Mutating a minibinder against bacterial ribosome hibernation promoting factor

The target, ribosome hibernation promoting factor: MQLAINFKQMESSDALKSYAQEKLDKLDKMLDAPGEANLVLSIEKIRHIAEVNLVSDKLRINAKEEAETMYSALDGLSDKVQAQIKKNKEKARRHLAGDKQTIKTTPELESLEK

The starting binder, 67 residues long: SFREAFRRFLERNPRLSIRSATRIGRRYFELRAEREGLDLGAYSRIMYELLDAHHNARVALRAAEAQ

Modelled complex:
């Protein structure tokens, strides 16, 4: 995955760049097209904040996570992005399969008298 | 100390994932913070230093295995 990292209000770290690249590269196998990601890393006192914009063909994901270490923030961010990719792929698979039960069977509580 | 205890743990477990290392480091901090007078700022600085070193070591091991 092509990754651009911006370190805001913090020193850059080769280890963090490497770890971020590793986490996002693991998402490549979940994508149908090459991914491009823009990652912004920042620290506000003890808050370590990671925000990503990922684009893969028509897929567009924005996620943000914060933690007490940047490594934890990156882990949580990757989890969020992975979940969003899976959700998108499930929709696409159901669409292609044609076996779709999209209609929500919501209880009509306001129609109890009926 | 928290720093030394966690550093030794990481050195004994050079292949440990960063996620597991972070969870364990938090545990070490929780057990020692009050006694050592450590705040979250100290925690963040120490964890950053030690996890950077740990990840670099993991990367080096992976590169050697890929050769």
């Amino acid at each position: 995955m092509q990754l651009a990292i911006n370190f805001k209000q913090m020193e850059s770290s080769d280890a963090l760049k490497s770890y971020a690249q590793e986490k996002l590269d693991k998402l490549d196998k979940m994508l149908d097209a090459p991914g491009e990601a823009n990652l912004v890393l920042s620290i506000e006192k003890i808050r370590h904040i990671a925000e990503v914009n990922l684009v893969s063909d028509k897929l567009r994901i924005n996620a943000k996570e914060e933690a007490e270490t940047m490594y934890s923030a990156l882990d949580g961010l990757s989890d969020k992005v992975q979940a969003q990719i899976k959700k998108n792929k499930e929709k696409a698979r159901r669409h292609l399969a044609g076996d779709k039960q999209t209609i929500k069977t919501t209880p009509e509580l306001e129609s109890l008298e009926k | 100390s928290f720093r030394e205890a966690f550093r030794r743990f990481l050195e004994r477990n050079p292949r440990l994932s960063i996620r597991s290392a972070t969870r364990i480091g938090r545990r070490y901090f929780e057990l020692r913070a009050e006694r050592e007078g450590l705040d979250l700022g100290a925690y963040s600085r120490i964890m950053y230093e030690l996890l950077d070193a740990h990840h670099n070591a993991r990367v080096a091991l992976r590169a050697a295995e890929a050769q």

In the starting model, the binder's second and third helices lay across a site centred on the target's helical residues A15, S18, Y19 and Y71. Around these were the target's acidic E22, D75 and D79 and its loop residues I46, E68 and T69. All structures and binding outcomes here were computed, and none was measured. Each design was made from the best one so far, the incumbent, and compared with it.

1. R58Y replaced a helix 3 arginine that only grazed target Y19 and E22. Computed binding went down sharply, and the binder could not be placed reliably. A rigid ring may fit this edge of the site less easily than a flexible chain.

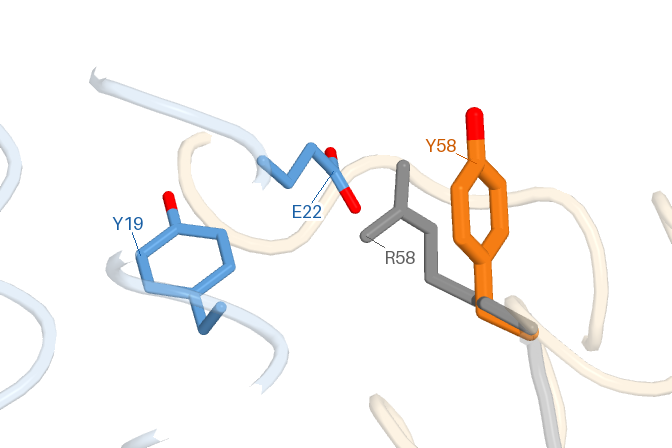
R58Y laid onto the earlier pose, with the old side chain gray, the new one orange, and target Y19 and E22 blue. Here and below, any dashes link polar atoms that lie close in one sampled model; the text counts only contacts that most of the models share.

2. G41E added an acidic side chain in helix 3, where glycine had brushed target I46. The mutation was predicted to be harmless but no help, and was not kept. Glutamate made the same marginal contact, which suggested room to spare.

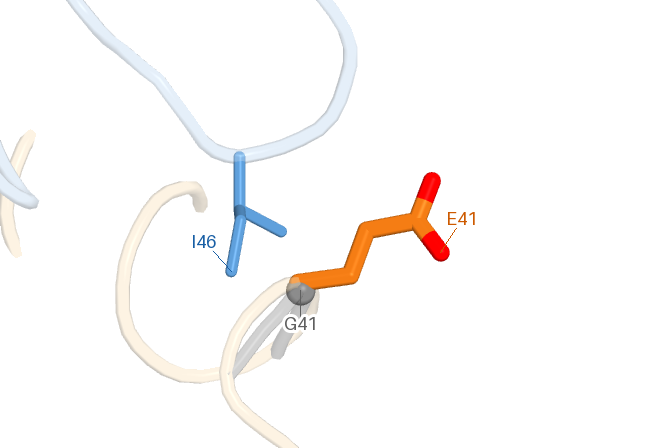
G41E beside target I46.

3. T22E/S44N/D52G altered both contacting helices. Binder T22 had skimmed target T69, Y71 and S72; S44 had hydrogen-bonded to the target's E68 backbone; and D52 had bonded to target S13 and Y71 while resting on A15 and Y71. The design came out far behind in the prediction, without a dependable pose. Disturbed hydrogen bonds or a new carboxylate near an acidic surface could have contributed.

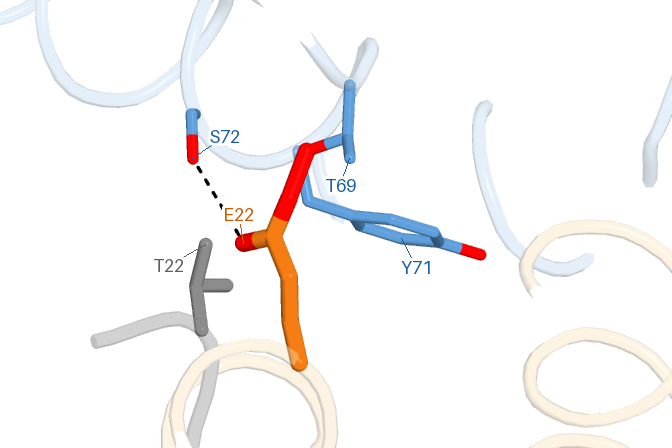
T22E with target T69, Y71 and S72.

4. D52H/R58H/R62I removed three charges from helix 3: the aspartate bonded to target S13 and Y71, the peripheral R58, and R62, which formed a salt bridge with target E22. Predicted affinity was much lower. With the binding mode uncertain, losing that bridge was just one plausible cause.

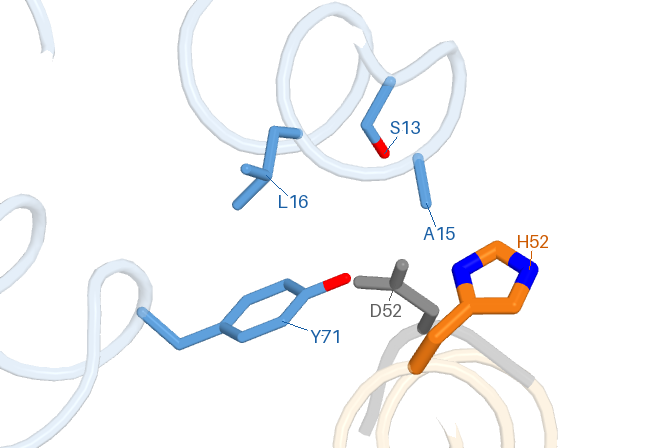
D52H with target S13, A15, L16 and Y71.

5. R58H, by itself, changed the arginine at the fringe of target Y19 and E22. It was computed to be unfavorable, though less so than tyrosine, and again left the pose unresolved. Rings seemed ill suited here, although arginine's faint contacts did not explain why.

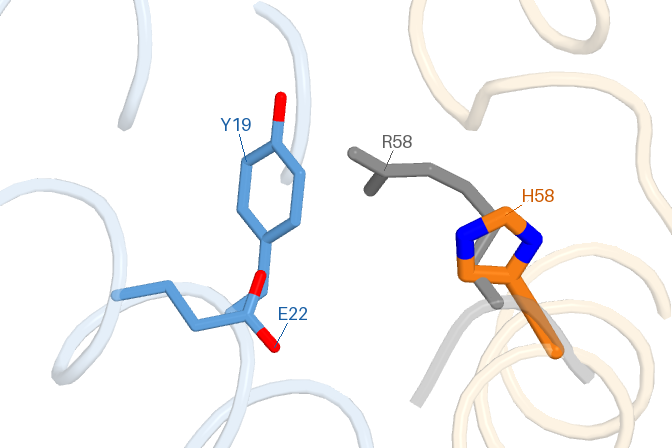
R58H near target Y19 and E22.

6. G41D/L51A/H55R changed the glycine near target I46, the leucine against target Y71, and a histidine that lay on target A15, S18 and Y19, hydrogen-bonding to S18 and the Y19 backbone. The set was predicted to be very harmful, and no convincing complex emerged. Alanine probably covered the tyrosine poorly, and arginine may have been too long to reproduce histidine's bonds.

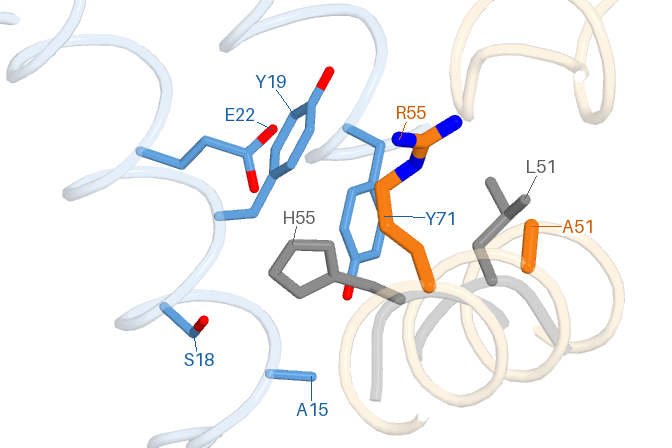
H55R and L51A on the earlier pose, with target A15, S18, Y19 and Y71.

7. R19K/R26M/L51P replaced two helix 2 arginines and the leucine on target Y71. Binder R19 had lain against target D75 and paired with D79, close to the like charge of K23, while binder R26 had paired with target E68. Computed binding fell steeply, with no trustworthy pose. Proline may have distorted helix 3, and methionine could not have kept a salt bridge.

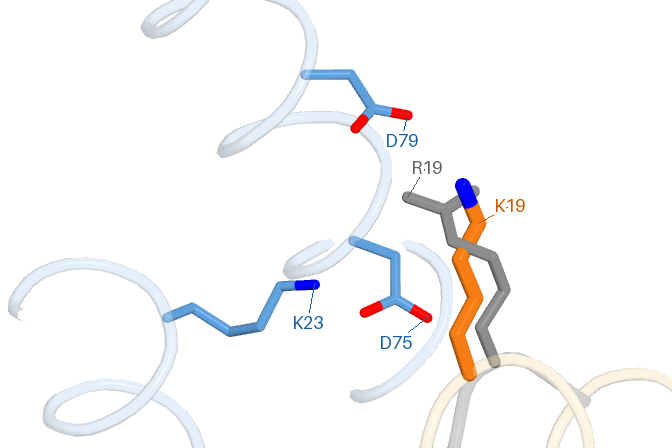
R19K on the earlier pose, with target K23, D75 and D79.

8. R19N put a short, neutral amide in place of the arginine that reached target D75 and D79. This alone came out far behind in the prediction, and the binder's placement became uncertain. Reaching those acids with a positive charge apparently outweighed any repulsion from target K23.

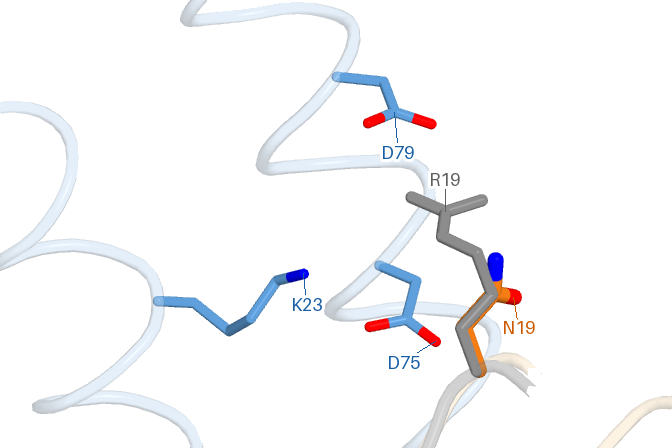
R19N on the earlier pose, beside target K23, D75 and D79.

9. I18M/D52L/R58T changed the helix 2 isoleucine that sat against target Y19 and Y71, the aspartate bonded to target S13 and Y71, and the arginine near target E22. The combination was computed to be strongly unfavorable. No reliable structure resulted, but disturbed packing around target Y71 was a reasonable suspicion.

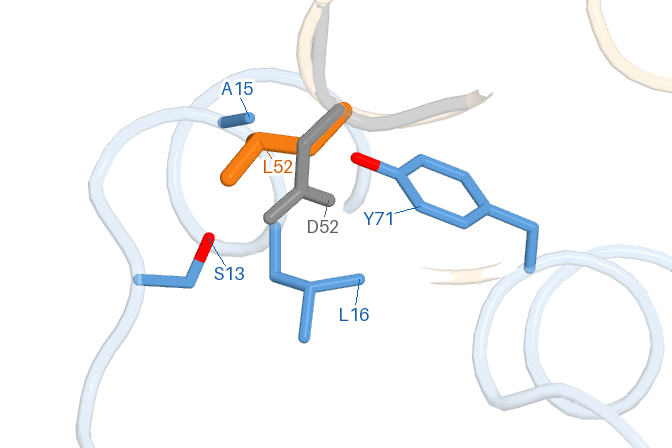
D52L on the earlier pose, with target S13, A15, L16 and Y71.

10. N56Q lengthened a helix 3 amide that had scarcely reached target A15. Predicted affinity was lower. Glutamine now rested on A15 and binder H55 met target Y71, but binder Y43 left target T69. Closer contact at one end of the helix may have cost contact at the other.

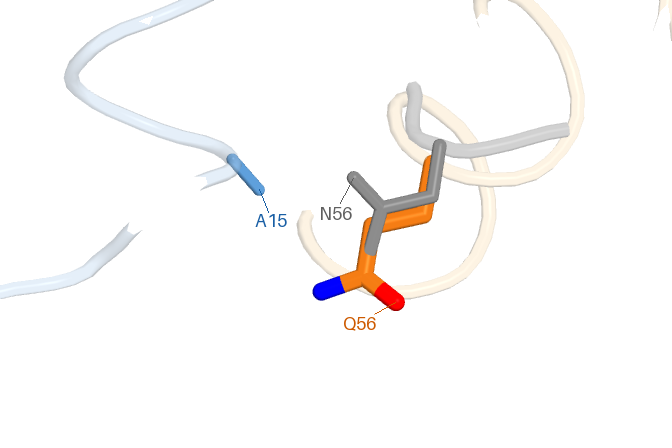
N56Q beside target A15.

11. T22S/L40K/G41E trimmed the threonine that skimmed target T69, Y71 and S72, and replaced the leucine lying on target I46 and the glycine next to it. Computed binding went up, and this became the incumbent. Binder K40 kept the I46 contact while adding packing and a salt bridge with target E68; binder S22 and E41 made only glancing contacts. Lysine plausibly suited this spot by combining a hydrocarbon stem with a charged tip, though its effect was not isolated.

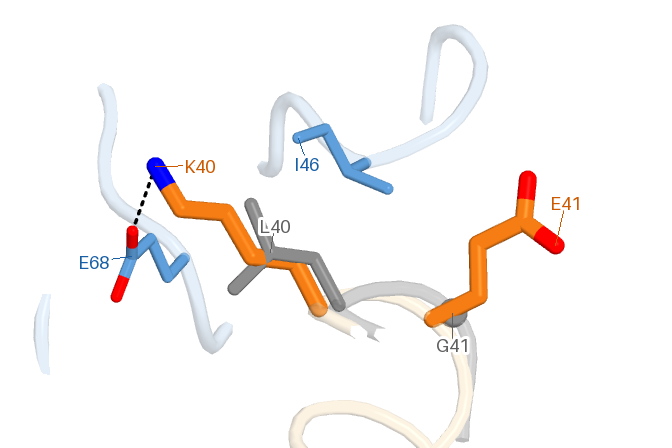
L40K and G41E with target I46 and E68.

12. I18W/R23Q/D52S changed the isoleucine against target Y19 and Y71, a helix 2 arginine with no lasting contact, and the aspartate on target A15 and Y71. The design was predicted to be very harmful to binding and had no well-defined pose. Tryptophan may have been too bulky beside the two tyrosines.

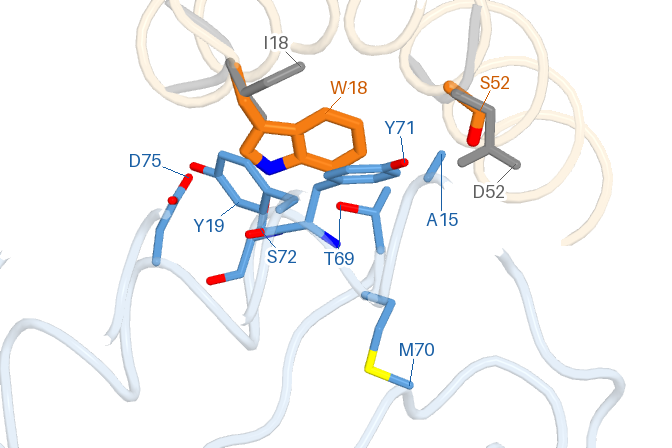
I18W and D52S on the earlier pose, with target residues including A15, Y19 and Y71.

13. S22T/A33K/E41A restored threonine where serine had grazed target Y71, S72 and D75, charged a helix 2 position outside the interface, and shortened the glutamate near target I46. It came out behind in the prediction. The new residues made little or no contact, and binder R58 lost a salt bridge to target E22 that the incumbent had. These contacts did not identify a clear cause.

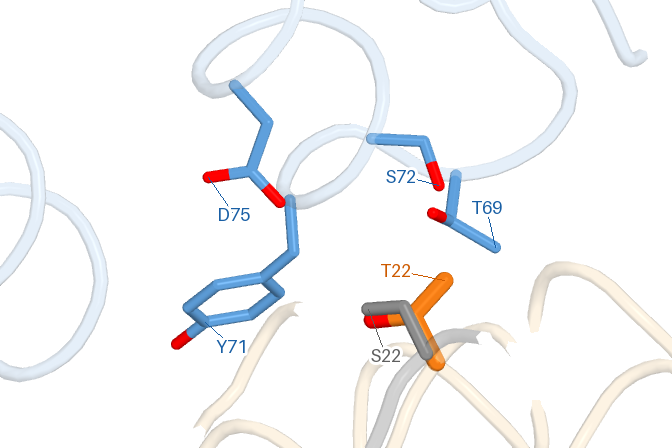
S22T with target T69, Y71, S72 and D75.

14. A53E placed an acid on helix 3 where alanine had made no consistent contact. Computed binding went down. Glutamate also stayed clear of the target, but the binder shifted: its R19 traded the bridge to target D79 for one to D75, and its K40 stopped packing against target E68. Binder S22 and Y48 gained contacts with target Y71 and I43, respectively. The effect seemed indirect, possibly electrostatic.

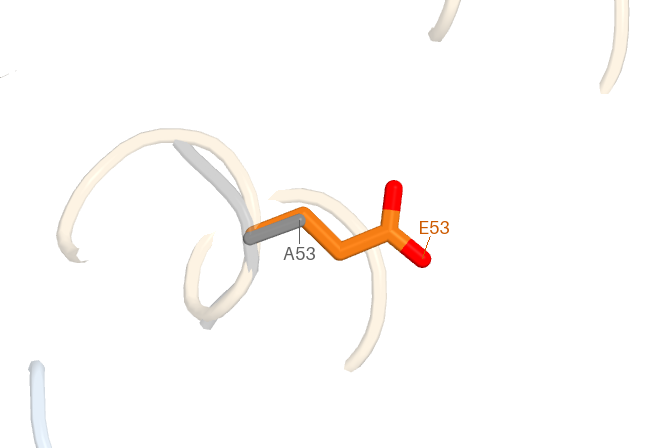
A53E, with the old binder laid onto the new pose and no target residue near enough to draw.

15. R23K/H55A/N56E changed the noncontacting arginine, the histidine bonded to target S18 and Y19, and the asparagine near target A15. The set was computed to be unfavorable. Binder A55 merely brushed A15, and the pose moved, with binder R19 again switching from target D79 to D75 and binder R26 losing target E68. Binder S22 settled against target T69 and Y71. Losing histidine's packing and hydrogen bonds was a likely contributor.

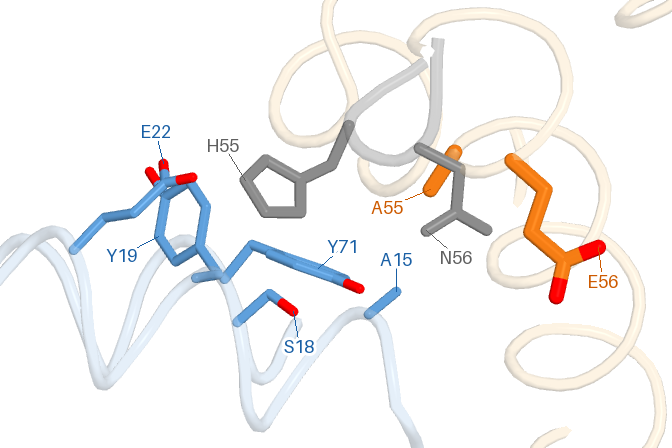
H55A and N56E with target A15, S18, Y19, E22 and Y71.

16. Y48D/D52G/H55Y ran along one face of helix 3. Binder Y48 had leaned on target L16 and Y71, binder D52 on target A15 and Y71 with a hydrogen bond to the latter, and binder H55 on target A15, S18 and Y19. Predicted affinity was much higher, making this the incumbent. Binder D48 hydrogen-bonded to target H48 and the M70 backbone and lay against T69. Binder G52 hardly touched the target, while Y55 kept histidine's packing partners and bonded to target E22 and the S18 backbone. Binder K40's packing on target E68 and binder R58's bridge to target E22 were lost. Aspartate may have supplied a polar anchor, with glycine making room for the helix, but the three mutations were made together.

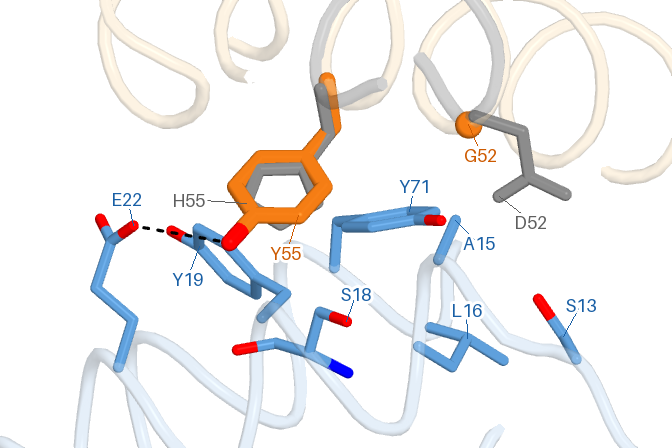
H55Y and D52G with target residues including A15, S18, Y19, E22 and Y71.

17. Y55H returned histidine to the position where tyrosine covered target A15, S18 and Y19 and bonded to E22 and the S18 backbone. It came out ahead in the prediction and became the incumbent. Histidine regained its hydrogen bonds to target S18 and the Y19 backbone, so the smaller ring probably matched this helix better. The previous gain could therefore be traced to Y48D/D52G as a pair.

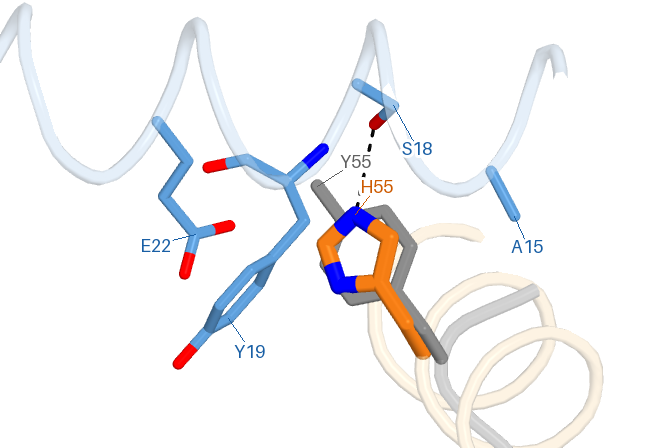
Y55H with target A15, S18, Y19 and E22.

18. K40M/D48S/R58E replaced the lysine paired with target E68, the aspartate bonded to target H48 and M70, and the arginine just touching target E22. Computed binding was essentially unchanged, and the incumbent stayed. Binder M40 lay against target E68, while binder S48 made only faint contacts and E58 none that persisted. Binder Y43 and H55 gained packing on target E68 and A15, respectively, and binder M47 left target T69. New packing may have offset the lost polar bonds. Alternatively, removing the binder's Y48 and D52 may have mattered more than adding D48.

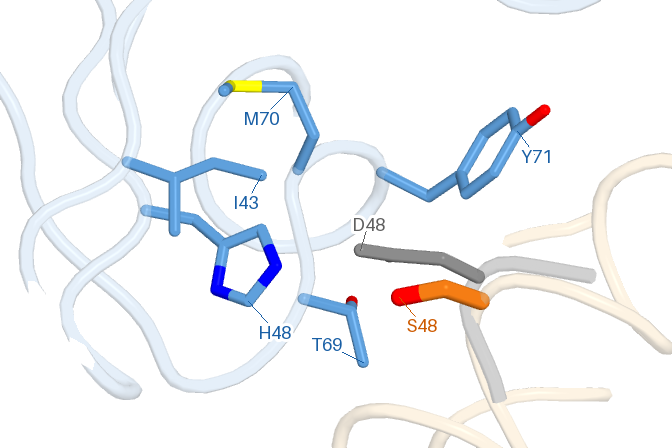
D48S with target I43, H48, T69, M70 and Y71.

19. R19E/H55R/R58V reversed the charge facing target D75 and D79, replaced the histidine on target S18 and Y19, and shortened the arginine near target E22. Predicted affinity was far lower, and no pose was credible. Repulsion from the two aspartates was a likely factor, consistent with R19N, though losing histidine could have added to it.

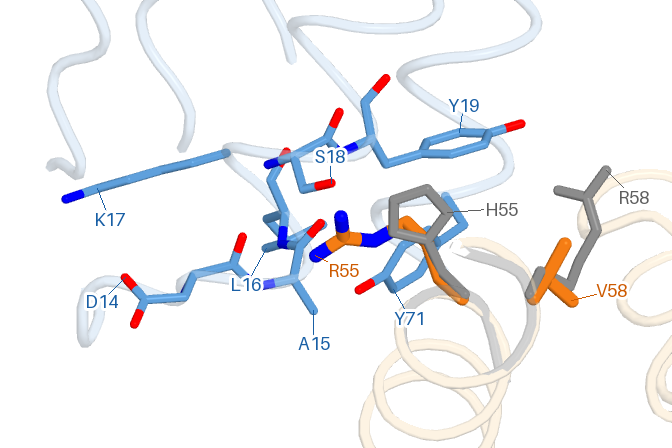
H55R and R58V on the earlier pose, with target residues including A15, S18, Y19 and Y71.

The best design overall was design 17, which carried T22S/L40K/G41E/Y48D/D52G. It came out far ahead of the start in the prediction, with a confidently modelled interface.

Its sequence: SFREAFRRFLERNPRLSIRSASRIGRRYFELRAEREGLDKEAYSRIMDELLGAHHNARVALRAAEAQ

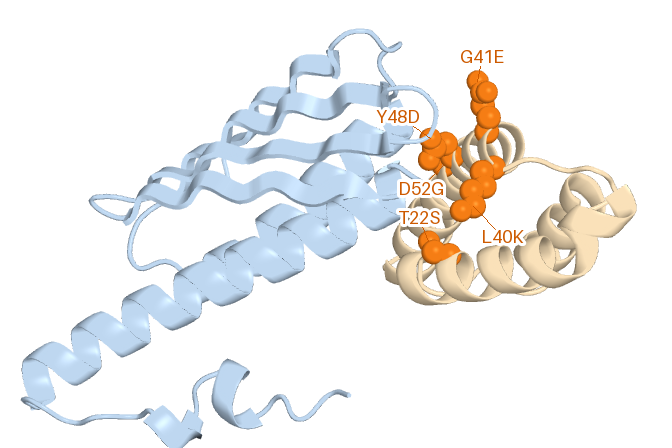
The final complex, with the target pale blue, the binder pale orange, and side chains that differ from the start as orange spheres.

The predictions favored a compact hydrophobic centre, with binder I18 against target Y19 and Y71, binder L51 against target Y71, and binder M47 against target T69. Beside it, histidine was the preferred residue at binder position 55, bonding to target S18 and the Y19 backbone. Long basic side chains met the acidic rim: binder R19 paired with target D79, binder R26 and K40 with target E68, and binder R62 with target E22. Of all these positions, only 19 and 55 were tested by single mutations.

The models also favored small side chains along helix 3, with binder S44 bonding to the target's E68 backbone and a short polar residue at 48 accompanying glycine at 52. The charges at binder positions 40, 48 and 58 proved replaceable, at least together. The single changes to avoid, as computed, were asparagine at 19, rings at 58, glutamate at 53 and glutamine at 56. Tryptophan at 18, alanine or proline at 51, and alanine or arginine at 55 also looked unfavorable, though only ever in combination with other mutations.